Engineer: The target is a bacterial coiled coil domain-containing protein: MGKKEDYVEKLATQLKLFGTRLDELKMRTENEAQEHKTRLLREISDLNAKRLDAQLNLHRLKETSGEVWETLVTGMDKAWGEMKDALHEVGEKFRQPR

The starting antibody Fv is: VH: QVQLQQSRAELARPGASVKMSCKASGYTFTVAFIQWVKQRPGQALEWIGYIILGAGYTKNNQKFKDKATLTADKSSSTAYMQLSSLTSDDSAVYYCARTQRGLAYWGQGTTLTVSS VL: DIVLTQSPAILSVTPGDSVSLSCRASQSVGSFLHWYQQRSHESPRLLITYAYNLVSGIPSRFSGNGSGTDFTLNINSVETEDFGMYFCQQVYGDTLTFGGGTKLEIK

The predicted pose of the binder on its target:
Amino acid sequence: MGKKEDYVEKLATQLKLFGTRLDELKMRTENEAQEHKTRLLREISDLNAKRLDAQLNLHRLKETSGEVWETLVTGMDKAWGEMKDALHEVGEKFRQPR
Amino acid sequence: QVQLQQSRAELARPGASVKMSCKASGYTFTVAFIQWVKQRPGQALEWIGYIILGAGYTKNNQKFKDKATLTADKSSSTAYMQLSSLTSDDSAVYYCARTQRGLAYWGQGTTLTVSS
Amino acid sequence: DIVLTQSPAILSVTPGDSVSLSCRASQSVGSFLHWYQQRSHESPRLLITYAYNLVSGIPSRFSGNGSGTDFTLNINSVETEDFGMYFCQQVYGDTLTFGGGTKLEIK
């Protein structure tokens, strides 16, 4: 498996796990007061949209090579880092962390 | 906050070329897809193509491959679309839109009128 | 190209009615489908991303569902500002095609 294919497979797996974590957080919102639940669900929805954006961008990356591929990977890595930080921050907002 | 500002309306003769612009502001990462969309009066939206601002990579609808040329200036965060060999069928409103959770950010549109 | 077929082409309703707009793809697009509203003389406005994610600032009377090839936009209790054109767009394929639109008009 080539270097590009390895990157794509690894990030696709990470995005799947990210989605699983969002589902877990969504279930945990049932333990929150309604106003807090509403705010958390909004943040989880925003993160899910970011995850789906990343999946789409990863799908597009497969079409590119050379300098374009390198530029897109750099942008994708930065976006992924920001997504991980945001997921952590949302997780910190729960009153009964697991 | 992302905003897209499009260049002013254009009036052109058949056979000419025009180049319209879409300046992006407030975007938060280097991978930005700017999409271009055509709409003739009373008709549906028609996808022209996109450009990735950070990389200059383009993807065009095959229908527009000889009509529309997409370019960008990364330093000014501006995408451009050049329409060539104009005919009356090119008279339309042209939108640019940025991909972030769909096309959440649309420019105001640039109206092109092609008349003899 | 992935063809999106929207139905009905025109939907005439009275304010307060609840309606469903259909978008059918010629092949699976997963959840990679967006819904837009366009009022007369305005730029399109994003309502729903990825089949079902309501965009911030869009009223909760709007909702979306579906995956694969069959998608629905629902409007519960239509308000007068909801009249206009509605478009779906798939973003999975190589060409990011739009449907032909559904015109929501007052009966």

How does it sit?

Analyst: Across a mostly helical surface. Numbering each chain sequentially, the heavy chain (HC) covers the target from N57 to G75, while the light chain (LC) lies mainly along R42 to R60. All structures and binding effects here are computed estimates, with no experiment behind them.

Engineer: HC Y57 hydrogen-bonds to target E63 and rests against T64 and V68. Could Y to D at position 57 strengthen binding?

Analyst: No, predicted binding falls sharply, with no reliable pose. Aspartate probably loses the ring's packing and repels E63.

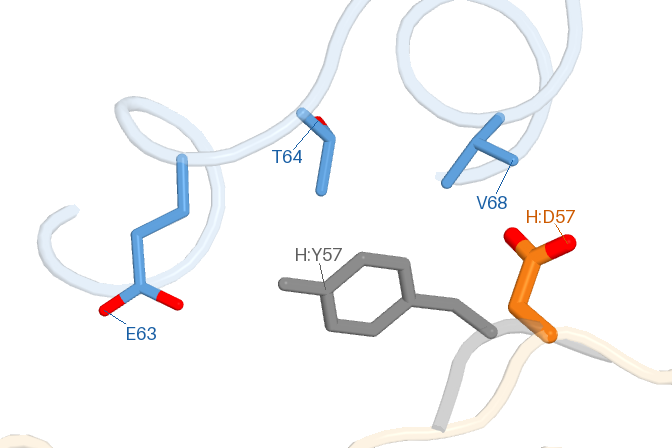
HC Y to D at position 57, overlaid on the earlier pose near target E63, T64 and V68, with the old side chain gray, the new orange and the target blue. Dashes in these pictures mark polar contacts in a single prediction; the text follows the consensus of the predictions, so the two can differ.

Engineer: LC G93 hydrogen-bonds through its backbone to target R60. Estimate the effect of G to E at position 93.

Analyst: It is expected to impair binding severely, and placement becomes uncertain. The loop may need glycine's flexibility, or resist another acid beside LC D94, already near target E63.

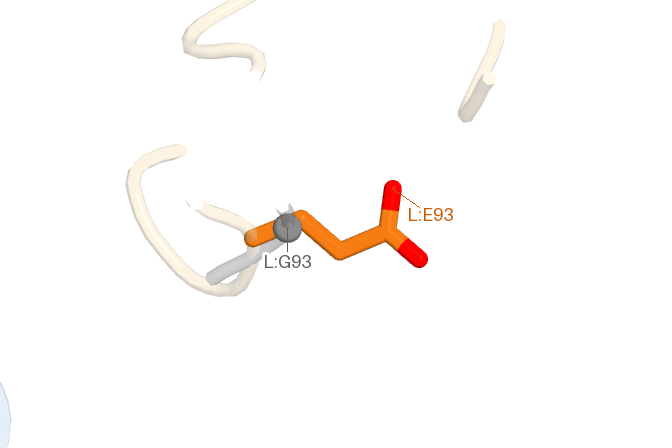
LC G to E at position 93, with no target residue close enough to draw.

Engineer: HC T30 has no steady contact, and HC A55 touches target T71. Would T to V at position 30 with A to W at position 55 be a step backward?

Analyst: Yes, modelled binding worsens greatly, with no dependable pose. Tryptophan may crowd the helix, but either mutation could be responsible.

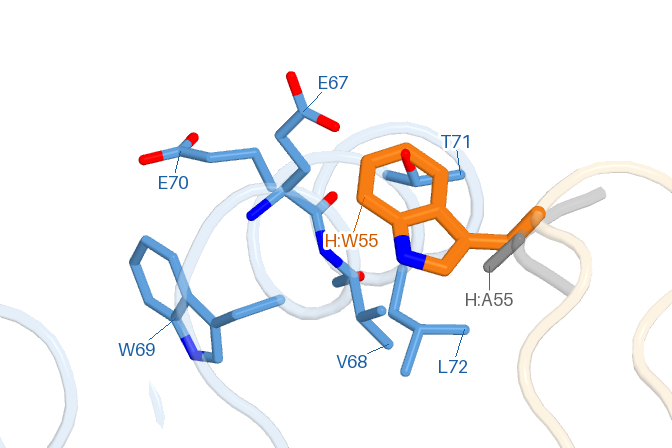
HC A to W at position 55, overlaid on the earlier pose near target V68, T71 and L72.

Engineer: HC F33 lies against target N57 and R60. How does F to L at position 33 affect recognition?

Analyst: Predicted recognition suffers badly, and the pose is unresolved. A flat ring probably supports arginine better than branched leucine does.

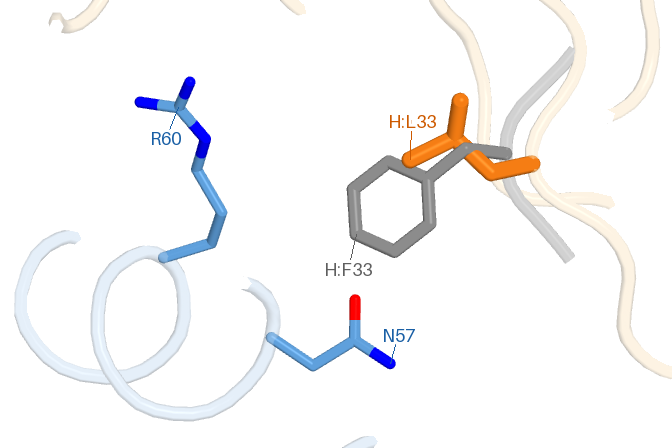
HC F to L at position 33, overlaid on the earlier pose near target N57 and R60.

Engineer: LC Y50 contacts target A49, L52 and D53, hydrogen-bonding to D53. Could Y to H at position 50 boost binding, together with Y to K at position 57, the HC tyrosine by target E63?

Analyst: No, the pair is predicted to reduce binding greatly, leaving no trustworthy pose. Both replacements could complement nearby acids, but lost tyrosine packing may outweigh that. Their effects can't be separated.

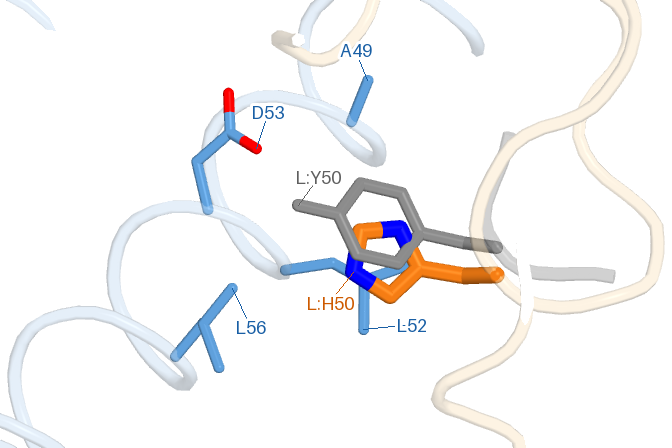
LC Y to H at position 50, overlaid on the earlier pose near target A49, L52, D53 and L56.

Engineer: HC V31 touches target L72 and G75, and HC K59 forms a salt bridge with E63. What would you estimate for V to E at position 31 with K to Y at position 59?

Analyst: A major predicted impairment, with no settled pose. One mutation puts charge against a nonpolar patch and the other removes an ion pair; either might hurt.

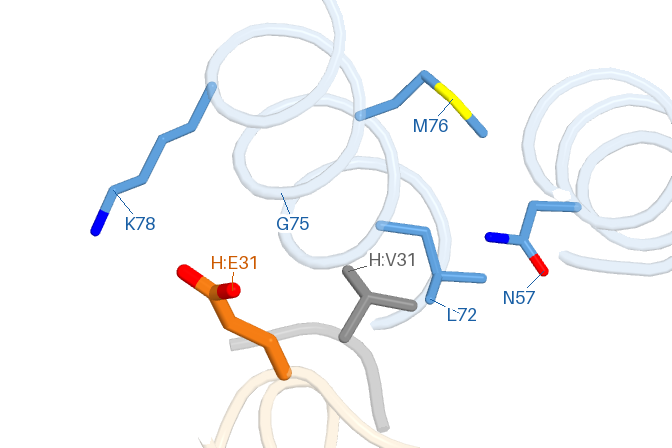
HC V to E at position 31, overlaid on the earlier pose near target L72, G75 and M76.

Engineer: Would LC Y to N at position 50 alone, replacing the ring over target A49, L52 and D53, be a setback?

Analyst: Yes, a large predicted one, and no convincing pose emerges. Asparagine can hydrogen-bond, but presumably lacks tyrosine's reach and surface.

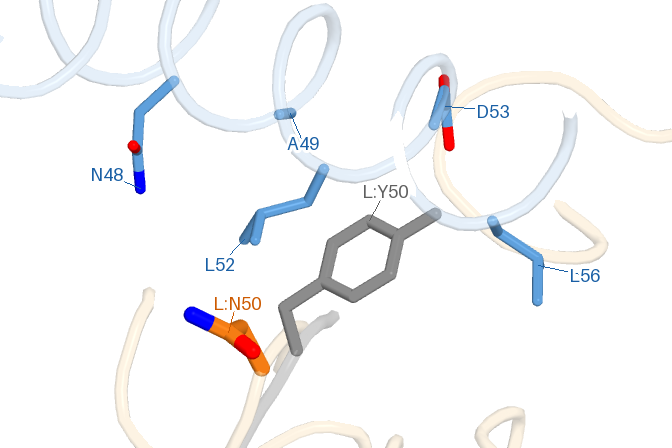
LC Y to N at position 50, overlaid on the earlier pose near target A49, L52 and D53.

Engineer: The HC has its own Y50, which only grazes target R60. Help me understand Y to L at position 50 there.

Analyst: Modelled recognition suffers heavily, and the placement is unreliable. So faint a contact doesn't explain that; perhaps the ring braces neighboring loops.

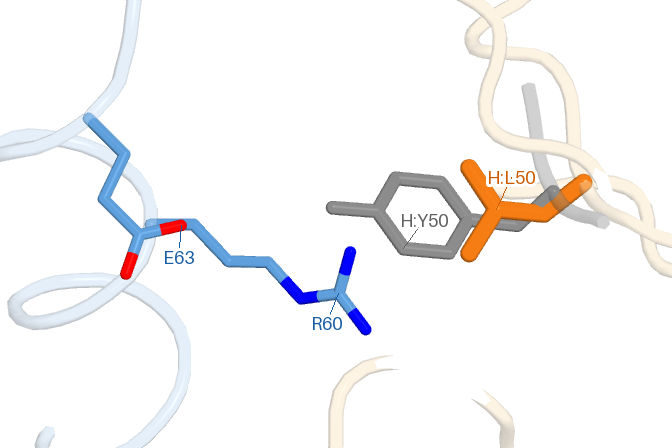
HC Y to L at position 50, near target R60 and E63.

Engineer: Could HC V to M at position 31, by target L72 and G75, with HC Y to T at position 50, by R60, increase affinity?

Analyst: No, predicted affinity drops steeply, with no credible pose. Losing HC Y50 may be enough, judging from the leucine design, so methionine's own effect is unknown.

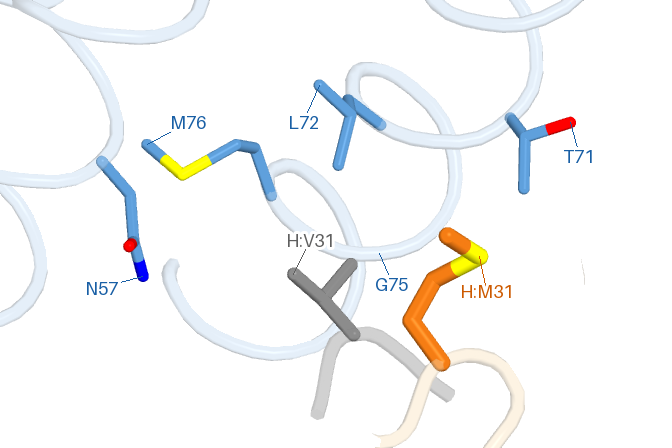
HC V to M at position 31, near target L72, G75 and M76.

Engineer: HC V31 and I52 both touch target L72. Estimate V to A at position 31 with I to R at position 52.

Analyst: The pair is expected to impair binding severely, and the pose is undetermined. Shrinking one side chain and charging the other plausibly dismantles the nonpolar cover over L72.

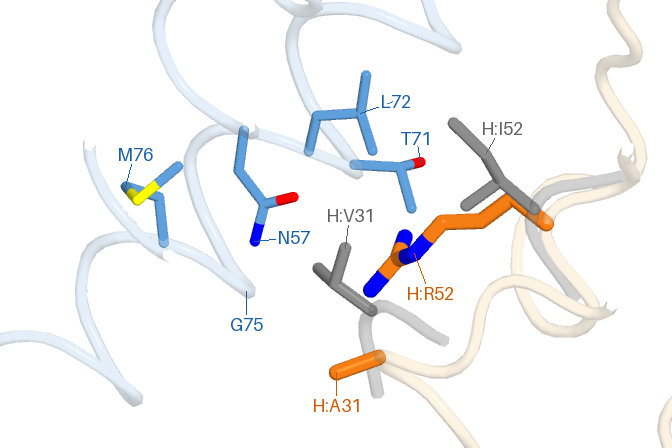
HC V to A at position 31 and I to R at position 52, overlaid on the earlier pose near target L72 and G75.

Engineer: Would LC Y to K at position 50, where tyrosine hydrogen-bonds to target D53, be a step backward?

Analyst: Yes, predicted binding worsens, though less drastically than with asparagine. The pose is again uncertain. Opposite charge apparently can't replace the ring's fit.

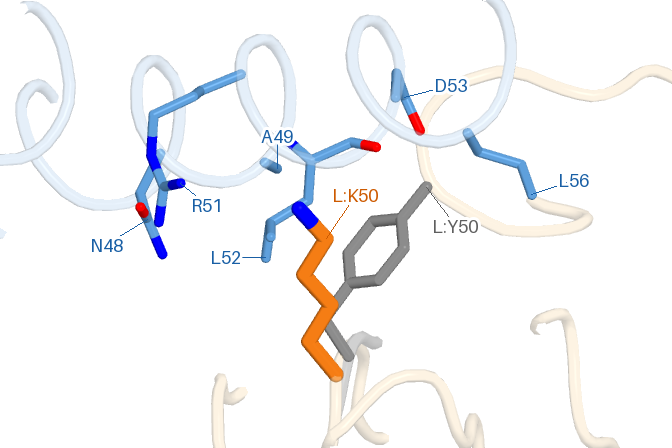
LC Y to K at position 50, overlaid on the earlier pose near target A49, L52 and D53.

Engineer: HC G102 brushes target D53, and LC N53 brushes S45, N48 and L52. What do HC G to S at position 102 and LC N to R at position 53 do for recognition?

Analyst: It looks essentially unchanged in the model, so the starting design remains the current lead. The serine skims target A49 and D53. The arginine hydrogen-bonds to S45, forms a salt bridge with D46 and touches A49. The cost of shedding water and immobilizing arginine may offset those bonds.

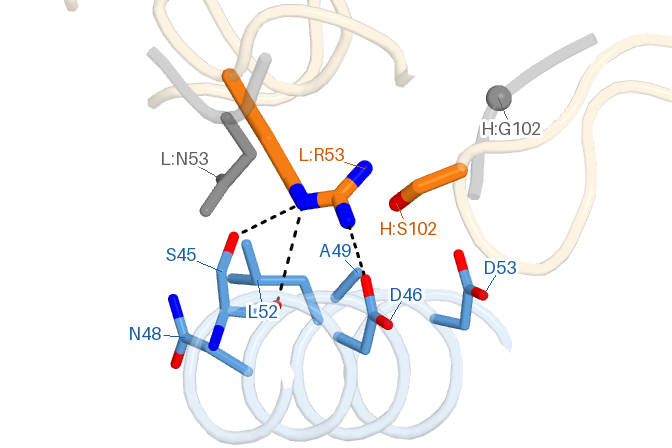
LC N to R at position 53 and HC G to S at position 102, near target S45, D46, A49 and D53.

Engineer: LC S31 has no steady target contact. Could S to E at position 31 boost binding?

Analyst: Yes, it is predicted to boost binding greatly, and this design becomes the current lead. The glutamate just grazes target L52, while HC R101 gains contact with target K50. Those small changes don't explain so large a gain.

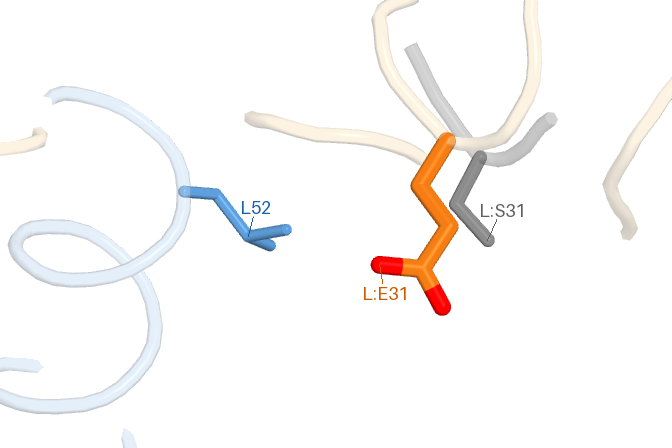
LC S to E at position 31, beside target L52.

Engineer: On that lead, estimate HC V to S at position 31, where valine meets target L72 and G75.

Analyst: It is expected to impair binding, so valine stays. Serine hardly reaches L72 and loses G75, suggesting this spot needs more nonpolar bulk.

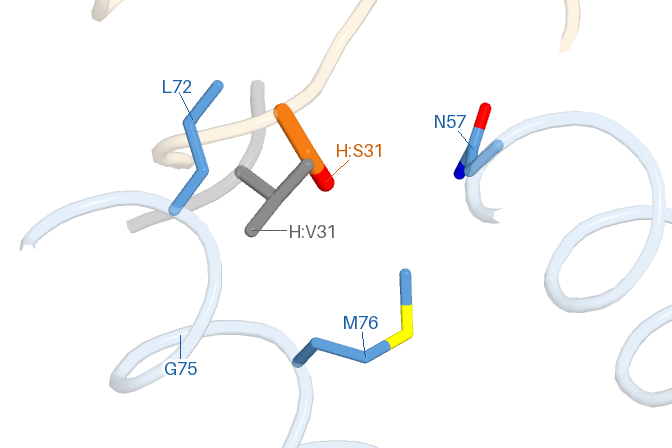
HC V to S at position 31, near target L72 and G75.

Engineer: HC F33 rests against target R60 in the current lead. Would F to Y at position 33 be a step backward?

Analyst: No, a predicted step forward, and it joins the current lead. Tyrosine keeps the ring against R60, and its hydroxyl may suit the polar surroundings near target N57.

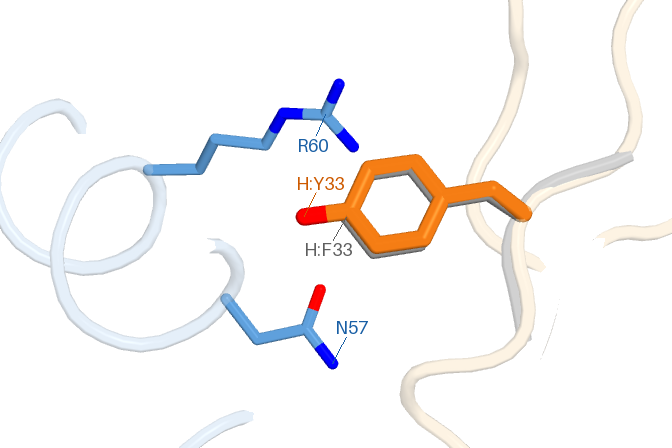
HC F to Y at position 33, near target N57 and R60.

Engineer: HC V31 now touches target G75, while LC N53 hydrogen-bonds to N48 and touches A49. How do HC V to I at position 31 and LC N to T at position 53 affect recognition?

Analyst: Predicted recognition improves, and both enter the current lead. Isoleucine keeps G75 and reaches M76; threonine keeps A49 but loses the hydrogen bond. Extra nonpolar contact is a plausible reason, though neither mutation can take sole credit.

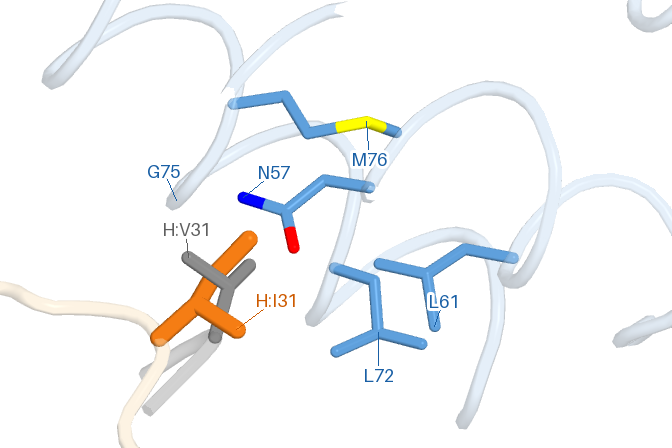
HC V to I at position 31, near target L72, G75 and M76.

Engineer: LC V55 lightly touches target R42. Could V to R at position 55 strengthen binding?

Analyst: No, computed binding stays about level, and the current lead stands. Arginine finds no steady partner, perhaps facing solvent. Elsewhere, HC A55 shifts from target L72 to V68, HC R101 gains A49 and K50, and LC Y92 loses H59, apparently an even trade.

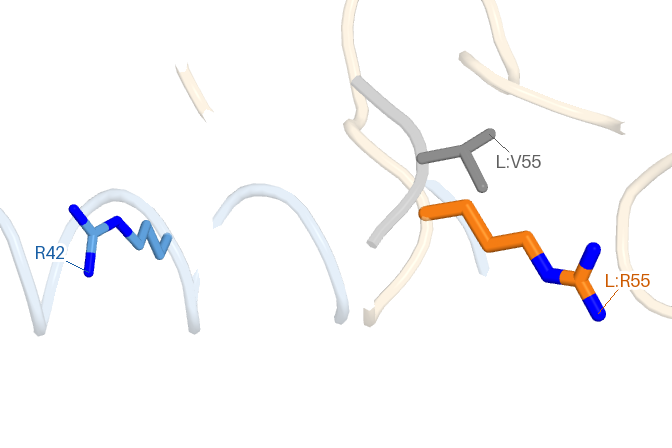
LC V to R at position 55, near target R42.

Engineer: Which design comes out best overall?

Analyst: The one combining HC V to I at position 31 and F to Y at position 33 with LC S to E at position 31 and N to T at position 53: VH: QVQLQQSRAELARPGASVKMSCKASGYTFTIAYIQWVKQRPGQALEWIGYIILGAGYTKNNQKFKDKATLTADKSSSTAYMQLSSLTSDDSAVYYCARTQRGLAYWGQGTTLTVSS VL: DIVLTQSPAILSVTPGDSVSLSCRASQSVGEFLHWYQQRSHESPRLLITYAYTLVSGIPSRFSGNGSGTDFTLNINSVETEDFGMYFCQQVYGDTLTFGGGTKLEIK

Its predicted binding is far better than the start's, with a confidently modelled interface.

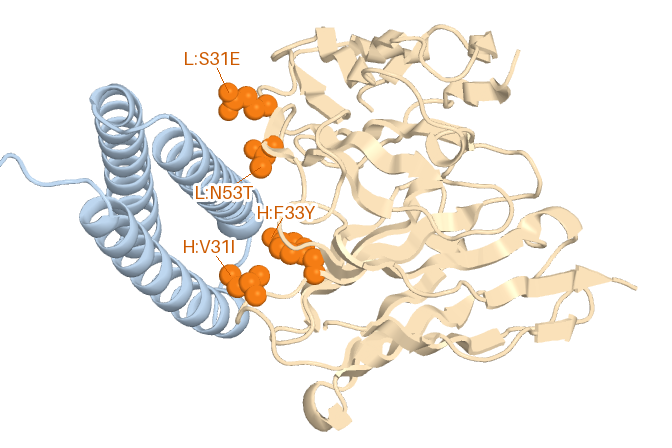
The final complex, target pale blue and binder pale orange, with side chains that differ from the start as orange spheres.

Engineer: What does this target want from a binder?

Analyst: The predictions favor aromatic rings along its helices: LC Y50 over target A49, L52, D53 and L56, with LC F32 alongside; HC Y33 and Y50 against R60; and HC Y57 on T64 and V68. In the final model, LC Y50 hydrogen-bonds to target D53, and HC Y33 to N57.

They also favor branched nonpolar side chains, HC I31 and I52, over target L72, G75 and M76, and glutamate at LC position 31, although its role is unclear. They argue against replacing those rings with smaller or charged residues, putting serine at HC position 31, or swapping LC G93 for an acid. A new salt bridge at the edge doesn't guarantee better predicted binding.